The starting design is a nanobody (VHH) of 122 residues, modelled against a YgiT-type zinc finger domain-containing protein from Desulfonatronovibrionaceae, possibly just one domain of it. No binding measurements enter this account; every structure and outcome is computed.

Target sequence: MKCHVCGGRMDSIRSDLPFKLDQHKIIVVKDMPVEQCQSCYEFLIQDPVMEYLDCLLDSVDSGIELEVRRFAA

Starting design: QVQLQESGGGLVQAGGSLRLSCAKSGRARLLIAMGWFRQAPGKEREFVAAIQEYGGSPNYADSVKGRFTILRDKGMNTAYLQMNSLEPEDTAVYYCAAQGLEPGSTGFQYFWGQGTQVTVSS

Here is the predicted structure of the unmutated complex.
Amino acid sequence: MKCHVCGGRMDSIRSDLPFKLDQHKIIVVKDMPVEQCQSCYEFLIQDPVMEYLDCLLDSVDSGIELEVRRFAA
Amino acid sequence: QVQLQESGGGLVQAGGSLRLSCAKSGRARLLIAMGWFRQAPGKEREFVAAIQEYGGSPNYADSVKGRFTILRDKGMNTAYLQMNSLEPEDTAVYYCAAQGLEPGSTGFQYFWGQGTQVTVSS
């Protein structure tokens, strides 16, 4: 699969990603399945994964400033 | 929204050096990478260099390896492209790019600057 931005190779990987929700809250989602370009590092995330992420990020706990969640396969 | 503004372009003699800067503004939920592309007159836009926000070595196009260095200063929300040993073939409009997720976005996007002209004279 080719990157539509730079024409480089896209590889399927699992990545741990830190999402910044506001100035004081970070959620790290471990083992997210993504496609990444090995040249320009573009991420491509499939719709079901993005939907899961949207639901997770809308789930706010104001009492926690750092949270770690593993992606549910 | 994420906005990118390039600076540092100009006219330089072959063998010379320039340092391009790219200032990022706006909020992102996640920034994956920043990079540089260029487009010479009559040619397709081509990849120059990129650097991941979370680890990893920078990556370069073969045509610029050893001459160009990409640097990232997260404290200043800035990426740089140090260009040494410039040749006339490096003449192009240089575009800063960033890849990430904005609040409220439905997916990851590539954000582009307006471009800055680099002209290398022989």
């Amino acid at each position: 699969m080719k990157c539509h931005v730079c024409g480089g190779r896209m590889d399927s990987i699992r990545s741990d990603l830190p999402f910044k929700l506001d100035q004081h809250k970070i959620i790290v989602v471990k083992d997210m399945p993504v496609e990444q370009c090995q040249s320009c590092y573009e991420f491509l995330i499939q719709d079901p994964v993005m939907e899961y992420l949207d639901c997770l990020l809308d789930s706010v706990d104001s009492g926690i400033e750092l949270e770690v969640r593993r992606f549910a396969a | 929204q994420v906005q990118l503004q390039e600076s540092g372009g100009g006219l330089v003699q072959a063998g010379g050096s320039l340092r391009l800067s790219c200032a990022k503004s706006g909020r992102a939920r996640l920034l994956i990478a920043m990079g540089w592309f260029r487009q010479a007159p009559g040619k397709e836009r081509e990849f120059v260099a990129a650097i991941q926000e979370y680890g990893g070595s920078p990556n370069y196009a073969d045509s610029v390896k050893g001459r160009f260095t990409i640097l990232r200063d997260k404290g200043m929300n800035t990426a740089y492209l140090q260009m040494n040993s410039l040749e006339p073939e490096d003449t192009a409009v240089y575009y800063c790019a960033a890849q990430g997720l904005e609040p409220g976005s439905t997916g990851f996007q590539y954000f582009w600057g307006q471009g800055t002209q680099v002209t290398v004279s022989s």

Numbering runs sequentially along each chain and follows no antibody scheme. The binder's CDR1 lies along the target strand from Leu17 to Leu21, while CDR2 gathers around target Tyr41. CDR3 covers target Glu42 and Phe43 and reaches Phe19 and the helix residue Met50. The framework also takes part, with binder Phe37, Phe47 and Trp112 meeting the target loops that hold Val5, Cys6, Ser39 and Cys40.

Each round alters the running best, initially this design, and is compared with it.

## Round 1: CDR2 and CDR3

What happens when S57N and G107S are made together?

Result: The variant ranks lower and is set aside. Binder Ser57 had a backbone hydrogen bond to target Tyr41, and Gly107 only grazed target Met50. The variant cannot be placed reliably, so its contacts are unknown, and neither change can be singled out.

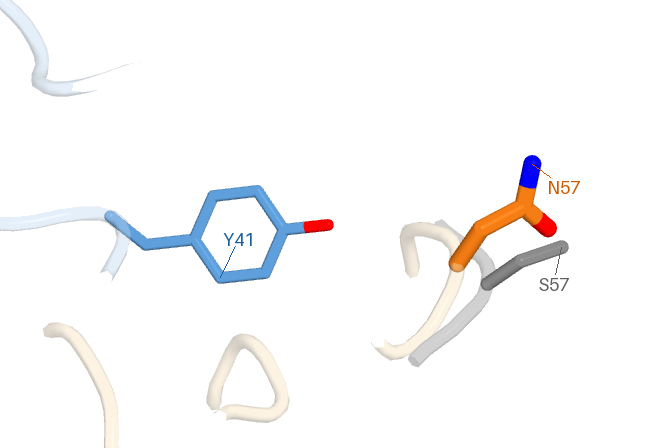
S57N beside target Tyr41, with the old side chain gray, the new one orange and the target blue, as in all close-ups. Dashes in these pictures mark polar contacts in a single prediction; the text counts only contacts that most of the models share.

## Round 2: CDR3

How does the design respond to Q99Y?

Result: This change is predicted to stabilize the complex and is carried forward. Like the glutamine, binder Tyr99 rests against target Glu42 and Phe43 and hydrogen-bonds to the Phe43 backbone. The ring may cover that patch more fully, but contacts also shift elsewhere: binder Asn59 gains a hydrogen bond to the target Gln38 backbone, while Leu101 loses touch with target Met50.

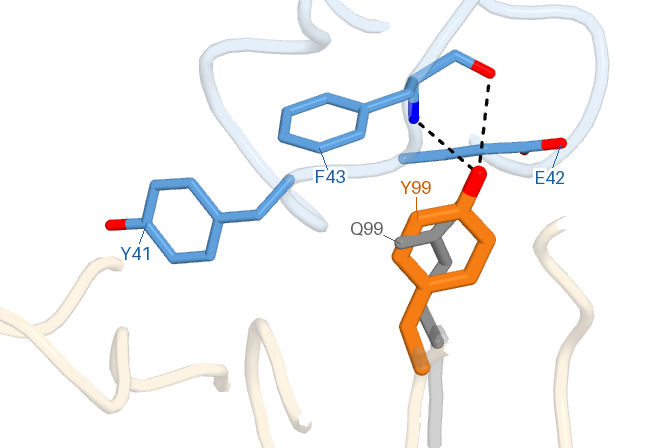
Q99Y with target Tyr41, Glu42 and Phe43.

## Round 3: CDR1

What does the longer side chain of A33M do?

Result: The ranking is essentially unchanged, and alanine stays. Both residues lie against target Tyr41, and methionine finds no new partner, while binder Tyr110 loses its packing with target Cys40. There seems to be room here, but no reward for filling it with methionine.

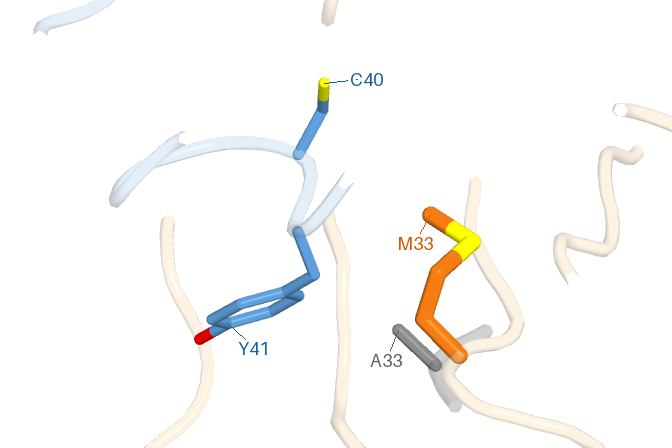
A33M next to target Cys40 and Tyr41.

## Round 4: CDR1

What comes of R29K, which swaps one positive residue for another?

Result: The effect is computed to be neutral, so arginine remains. Lysine gives up the contact with target Leu21 but keeps the main-chain hydrogen bond to target Lys20. That bond needs no particular side chain, which may explain the tolerance.

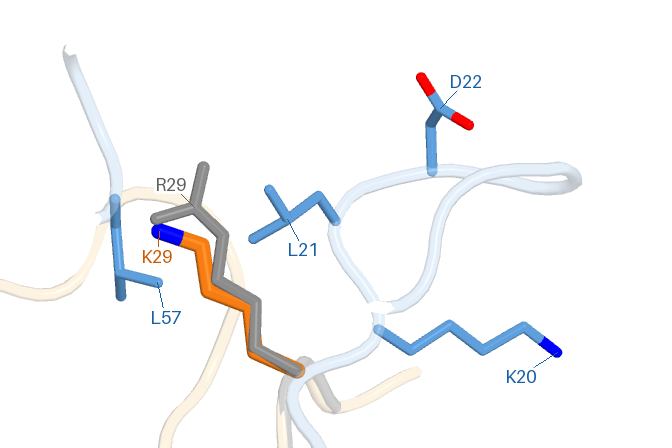
R29K among target Lys20, Leu21, Asp22 and Leu57.

## Round 5: CDR3

How does Y110W, an exchange of aromatic rings, fare?

Result: The variant is a better predicted binder and becomes the running best. Tryptophan keeps the tyrosine's contacts with target Val5, Cys40 and Glu42, though not its hydrogen bond to the Cys40 backbone. Binder Ala50 also regains contact with target Cys40. The broader ring probably covers the meeting point of these target segments well enough to outweigh the lost bond.

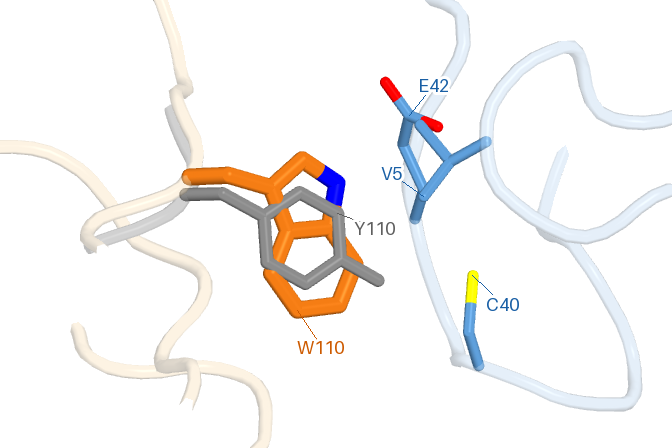
Y110W against target Val5, Cys40 and Glu42.

## Round 6: CDR2 and CDR3

What follows when Y54I and Y99N replace two tyrosines at once?

Result: The pair is computed to be favorable, and both changes are kept. Binder Ile54 takes over the contact with target Pro18. Asn99 no longer leans on target Phe43, but still hydrogen-bonds to its backbone and touches Glu42.

Elsewhere, binder Pro58 gains a backbone hydrogen bond to target Tyr41, and Asn59 settles against that residue, while Phe108 loses target Phe19 and Met50. The credit cannot be divided, but neither position appears to require a ring.

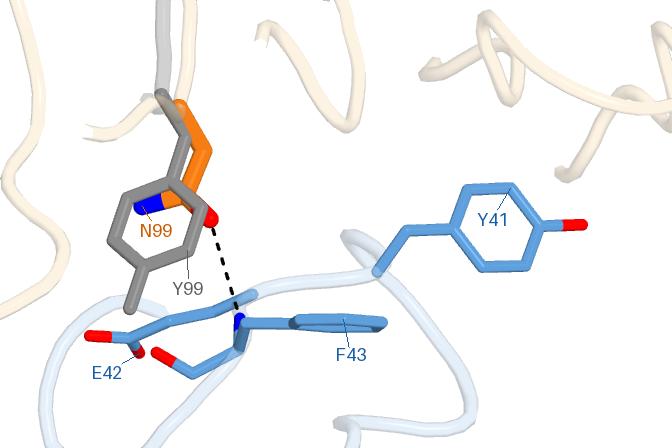
Y99N with target Tyr41, Glu42 and Phe43.

## Round 7: CDR1 and CDR3

What is the effect of pairing L30Y with L101M?

Result: Together they are predicted to destabilize the complex greatly, and both leucines stay. Binder Leu30 lay across target Leu17, Pro18 and Phe19, while Leu101 met Phe19 and Met50. No dependable binding pose emerges for the variant. This nonpolar surface may suit leucine's compact, branched shape, though either change could be responsible.

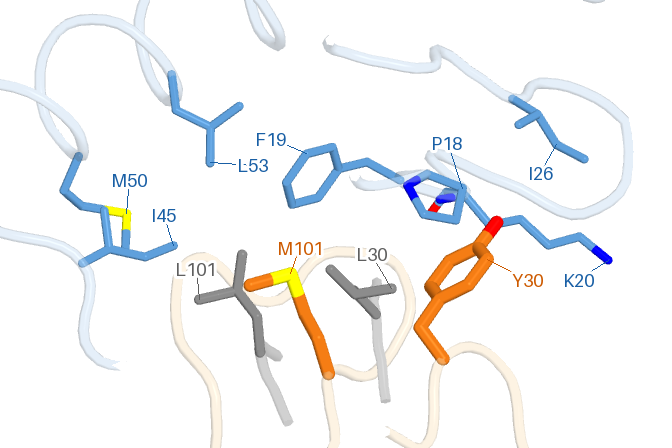
L30Y and L101M near target Pro18, Phe19, Lys20, Met50 and Leu53.

## Round 8: CDR2

Does the small trim of I51V make a difference?

Result: The variant ranks level with the running best, which keeps isoleucine. Either residue only brushes target Tyr41, so removing a methyl group presumably costs the interface little.

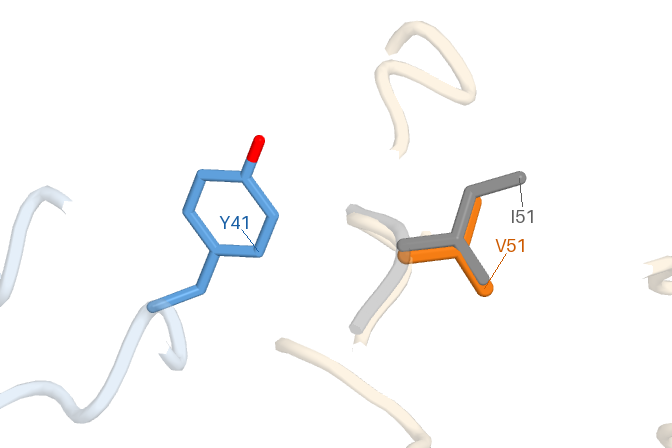
I51V near target Tyr41.

## Round 9: CDR1

How do A28P and I32A work out in the same loop?

Result: This design ranks higher and takes over as the running best. Binder Pro28, like the alanine before it, hardly reaches target Lys20, and Ala32 still touches target Phe43. Binder Arg29 adds a hydrogen bond to the target Lys20 backbone, Leu30 reaches target Phe43, and Phe37 meets target Cys6, although Ser57 loses its bond to target Tyr41.

Proline may steady the loop, or the smaller residue at 32 may let it sit closer. This round cannot separate the two.

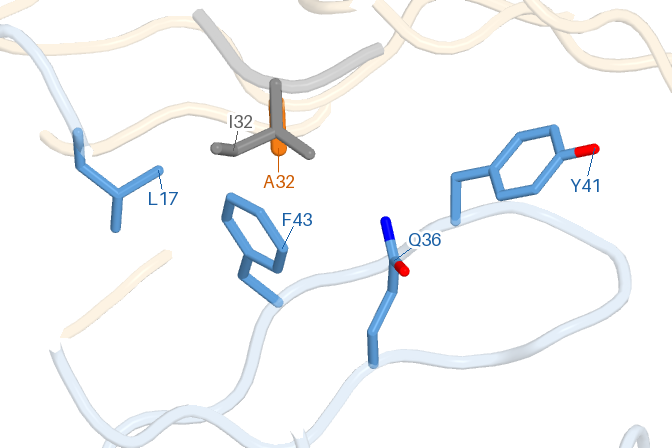
I32A with target Leu17, Gln36, Tyr41 and Phe43.

## Round 10: CDR3

What happens when L101A shortens a leucine?

Result: The variant is a much poorer predicted binder and is dropped. Leucine bridged target Phe19 and Met50, whereas alanine makes no lasting contact. CDR1 also loses some of its hold, including binder Leu30 on target Phe43. New contacts from binder Thr106 to target Leu53 and Asp54 do not compensate. Since this change stands alone, it suggests that Leu101 is a hydrophobic anchor.

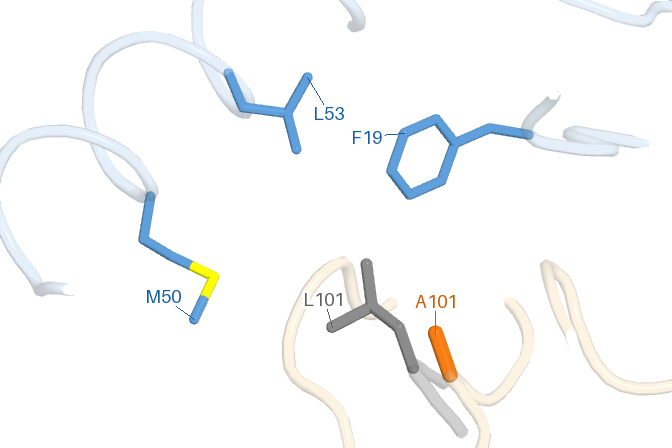
L101A facing target Phe19, Met50 and Leu53.

## Round 11: CDR2

What does Q52Y do by bringing in an aromatic ring?

Result: It is computed to be strongly unfavorable, so glutamine is retained. Binder Gln52 lay against target Tyr41, and with tyrosine there the complex has no trustworthy placement. Two rings can stack well, but this spot may lack room for one where a slender, flexible glutamine fits.

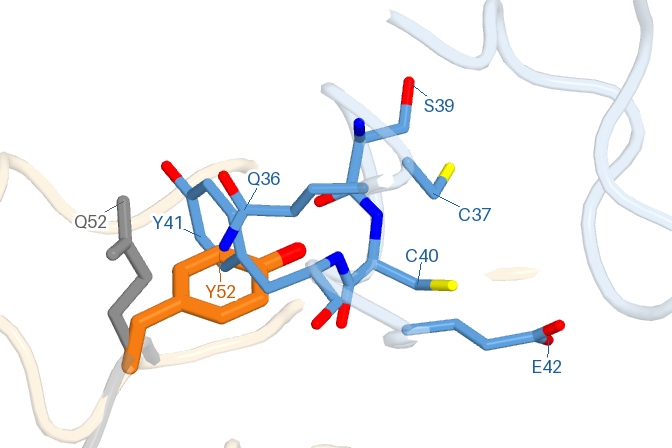
Q52Y laid onto the earlier design's pose, near target Gln36, Cys40, Tyr41 and Glu42.

## Round 12: CDR3

How does the complex respond to F108Y with W110E?

Result: The variant ranks far lower, and neither change is kept. Binder Phe108 had covered target Phe43 and Ile45. Trp110 had covered target Val5, Cys40 and Glu42, and in the running best it also hydrogen-bonds to Glu42. The variant's pose is too uncertain to read. Glutamate would remove the ring and bring like charges together, a plausible cause, but the added hydroxyl at 108 may also matter.

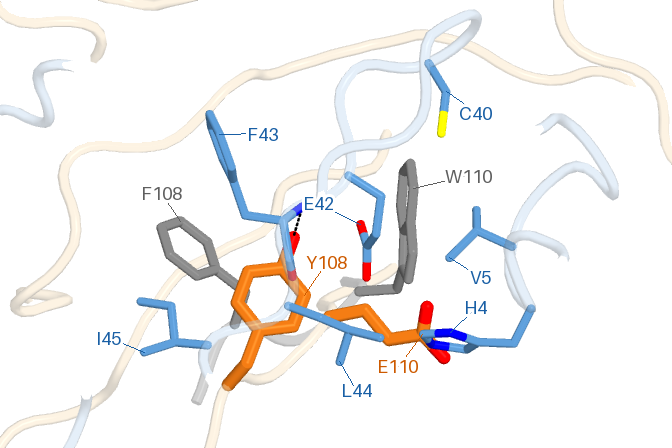
W110E and F108Y with target Val5, Cys40, Glu42, Phe43 and Ile45.

## Round 13: CDR2

What comes of combining A50I and Q52N?

Result: A large destabilization is predicted, and the running best stands. Binder residue 50 trades target Cys40 for Tyr41, while the shorter Asn52 loses Tyr41 and finds no consistent partner. Framework Phe37 and Phe47 both come away from target Cys6. Extra bulk at 50 may displace the binder, or asparagine may simply fall short.

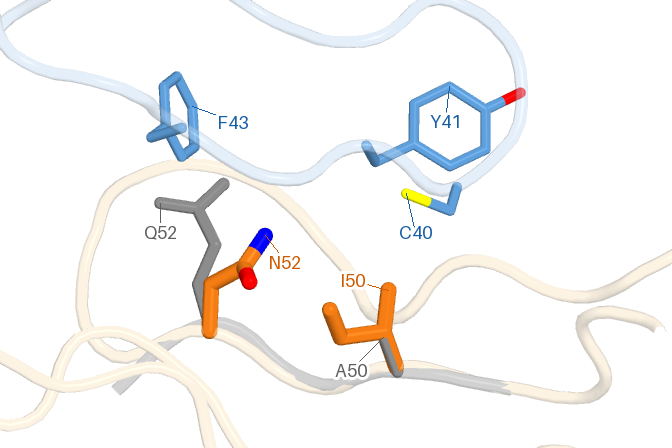
A50I and Q52N, with the old binder laid onto the new pose, beside target Cys40, Tyr41 and Phe43.

## Round 14: CDR1

How does R29Y, which removes a positive charge, compare?

Result: Predicted binding hardly moves, and arginine stays. Tyrosine keeps the main-chain bond to target Lys20 and the contact with Leu57, and adds Leu21. The additional bond to the Lys20 backbone disappears, as does binder Leu30's contact with target Phe43. Taken with the lysine variant, this suggests that the backbone matters more here than the side chain.

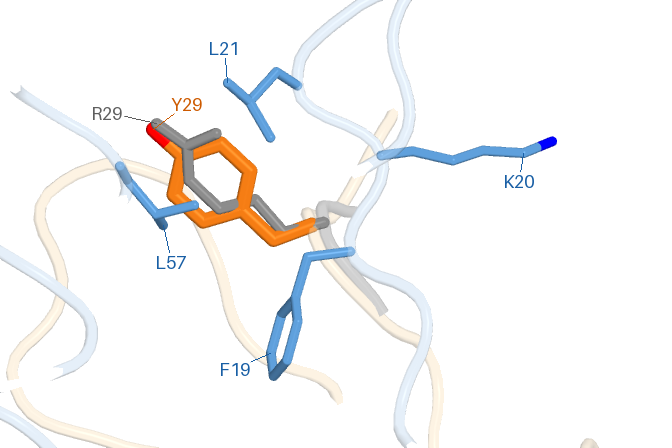
R29Y among target Phe19, Lys20, Leu21 and Leu57.

## Round 15: CDR1 and CDR2

What do the larger residues of P28M and I51F bring?

Result: They make a poorer predicted binder and are not adopted. Before and after, binder positions 28 and 51 only skim target Lys20 and Tyr41, respectively. Binder Arg29 loses its additional bond to the target Lys20 backbone, Phe37 leaves target Cys6, and the backbone bond to target Tyr41 passes from Pro58 to Ser57. The cost seems indirect, perhaps arising through loop shape.

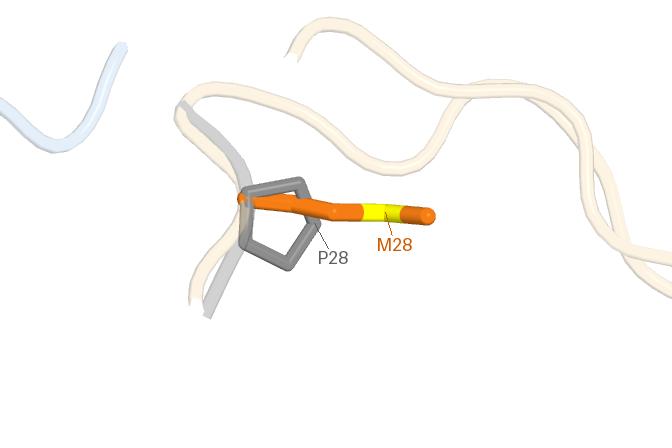
P28M, with no target residue close enough to be drawn.

## Round 16: CDR3

What happens when N99E and W110E introduce two acidic residues?

Result: The combination is computed to be highly unfavorable and is discarded. Binder Asn99 and Trp110 both touched target Glu42, and Asn99 was bonded to the target Phe43 backbone. The variant has no convincing pose. Repulsion from Glu42 is a reasonable guess, as is loss of the tryptophan's surface.

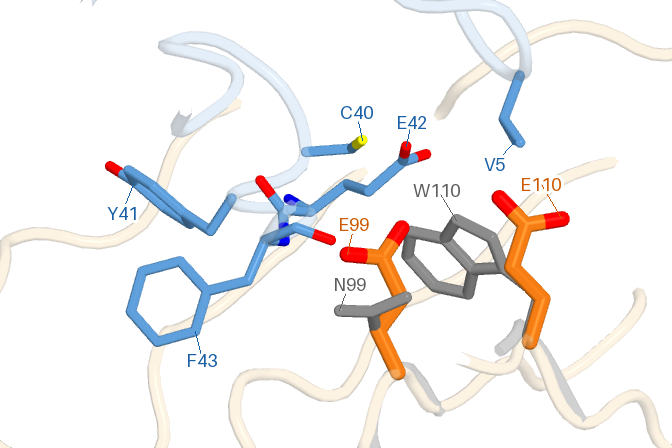
W110E and N99E laid onto the earlier design's pose, with target Val5, Cys40, Glu42 and Phe43.

## Round 17: CDR2 and CDR3

How does the design fare with I54P and W110N?

Result: It ranks well below the running best, a large drop, and both changes are dropped. Binder Pro54 fails to hold target Pro18. Asn110 still hydrogen-bonds to target Glu42, but loses the ring's packing against Val5, Cys40 and Glu42. The hydrogen bond may be insufficient without that surface, although the proline could share the blame.

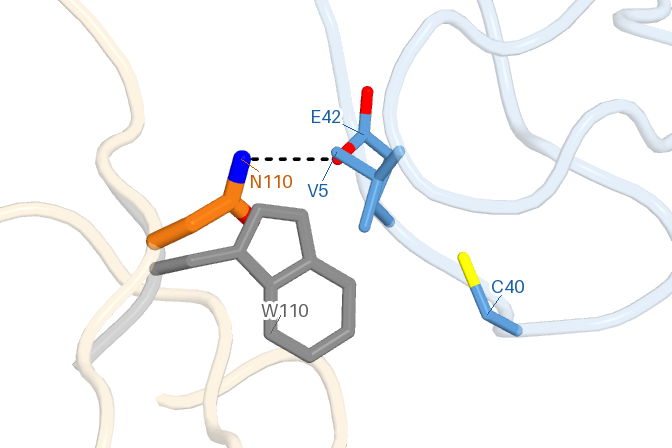
W110N with target Val5, Cys40 and Glu42.

## Round 18: CDR2

What is the effect of making a polar residue hydrophobic with S57I?

Result: No real difference is predicted, and serine remains. Both residues have only glancing contact with target Tyr41, so isoleucine apparently finds little surface to bury.

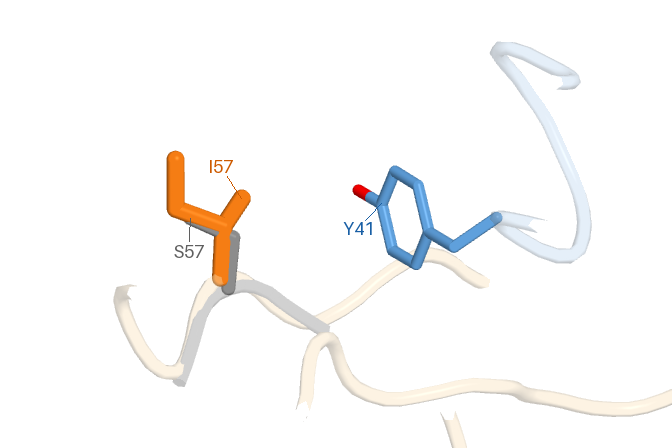
S57I near target Tyr41.

## Round 19: CDR2 and CDR3

What follows from Q52D together with G107L?

Result: The pair is predicted to destabilize the complex severely and is not kept. Binder Gln52 had rested on target Tyr41, with Gly107 at the fringe of target Met50. The variant cannot be positioned with any assurance. Aspartate is shorter than glutamine and charged, while leucine adds bulk and restricts the backbone, so either could be at fault.

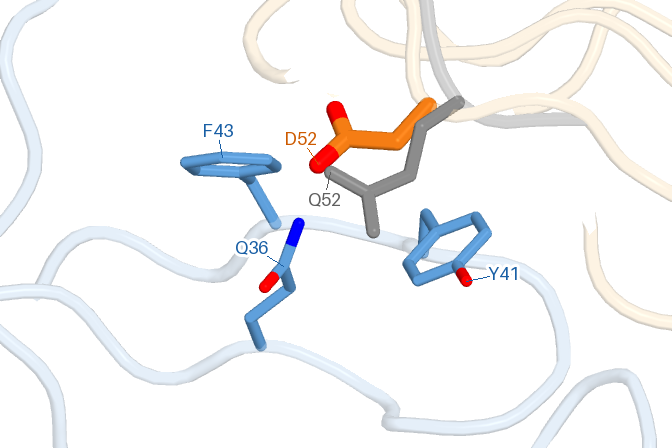
Q52D beside target Gln36, Tyr41 and Phe43.

## What this target wants

The best design overall comes from round 9 and differs from the start by A28P, I32A, Y54I, Q99N and Y110W. It is a far better predicted binder than the starting design, and its interface is modelled with confidence.

Final design: QVQLQESGGGLVQAGGSLRLSCAKSGRPRLLAAMGWFRQAPGKEREFVAAIQEIGGSPNYADSVKGRFTILRDKGMNTAYLQMNSLEPEDTAVYYCAANGLEPGSTGFQWFWGQGTQVTVSS

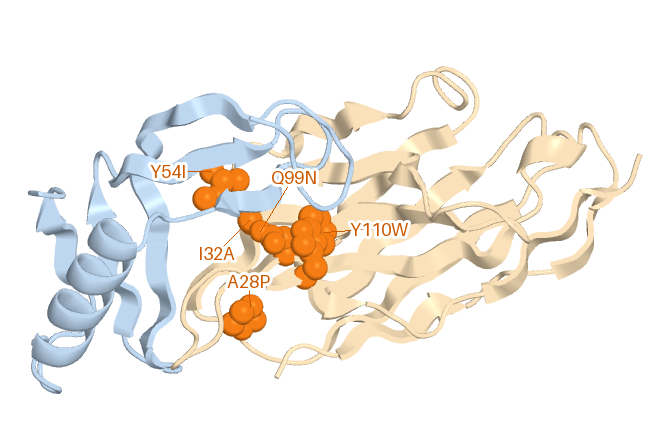
The whole final complex, with the target pale blue, the binder pale orange and the side chains that differ from the start as orange spheres.

The predictions favor nonpolar cover supported by hydrogen bonds to the target's backbone. Single changes give the clearest guidance: binder position 101 wants a hydrophobic side chain such as leucine that reaches target Phe19 and Met50, 110 a broad ring over target Val5, Cys40 and Glu42, and 52 a slender glutamine against target Tyr41.

Binder Leu30 on the target strand, Phe108 on target Phe43 and Ile45, and the small Ala50 on target Cys40 look worth keeping, though they were changed only in pairs. Ala32 and Ile54 suffice against target Phe43 and Pro18. Binder position 29 pairs with the target Lys20 backbone, and Asn99 bonds to the target Phe43 backbone. Framework Phe37, Phe47 and Trp112 complete the modelled interface but were never varied.

Binder positions 29, 33, 51 and 57 each accept at least one alternative, without gain. The predictions argue against alanine at 101 and tyrosine at 52. From paired changes, and so less firmly, they also discourage shortening Gln52, replacing Gly107, exchanging Trp110 for a smaller polar residue, or placing acidic side chains beside target Glu42.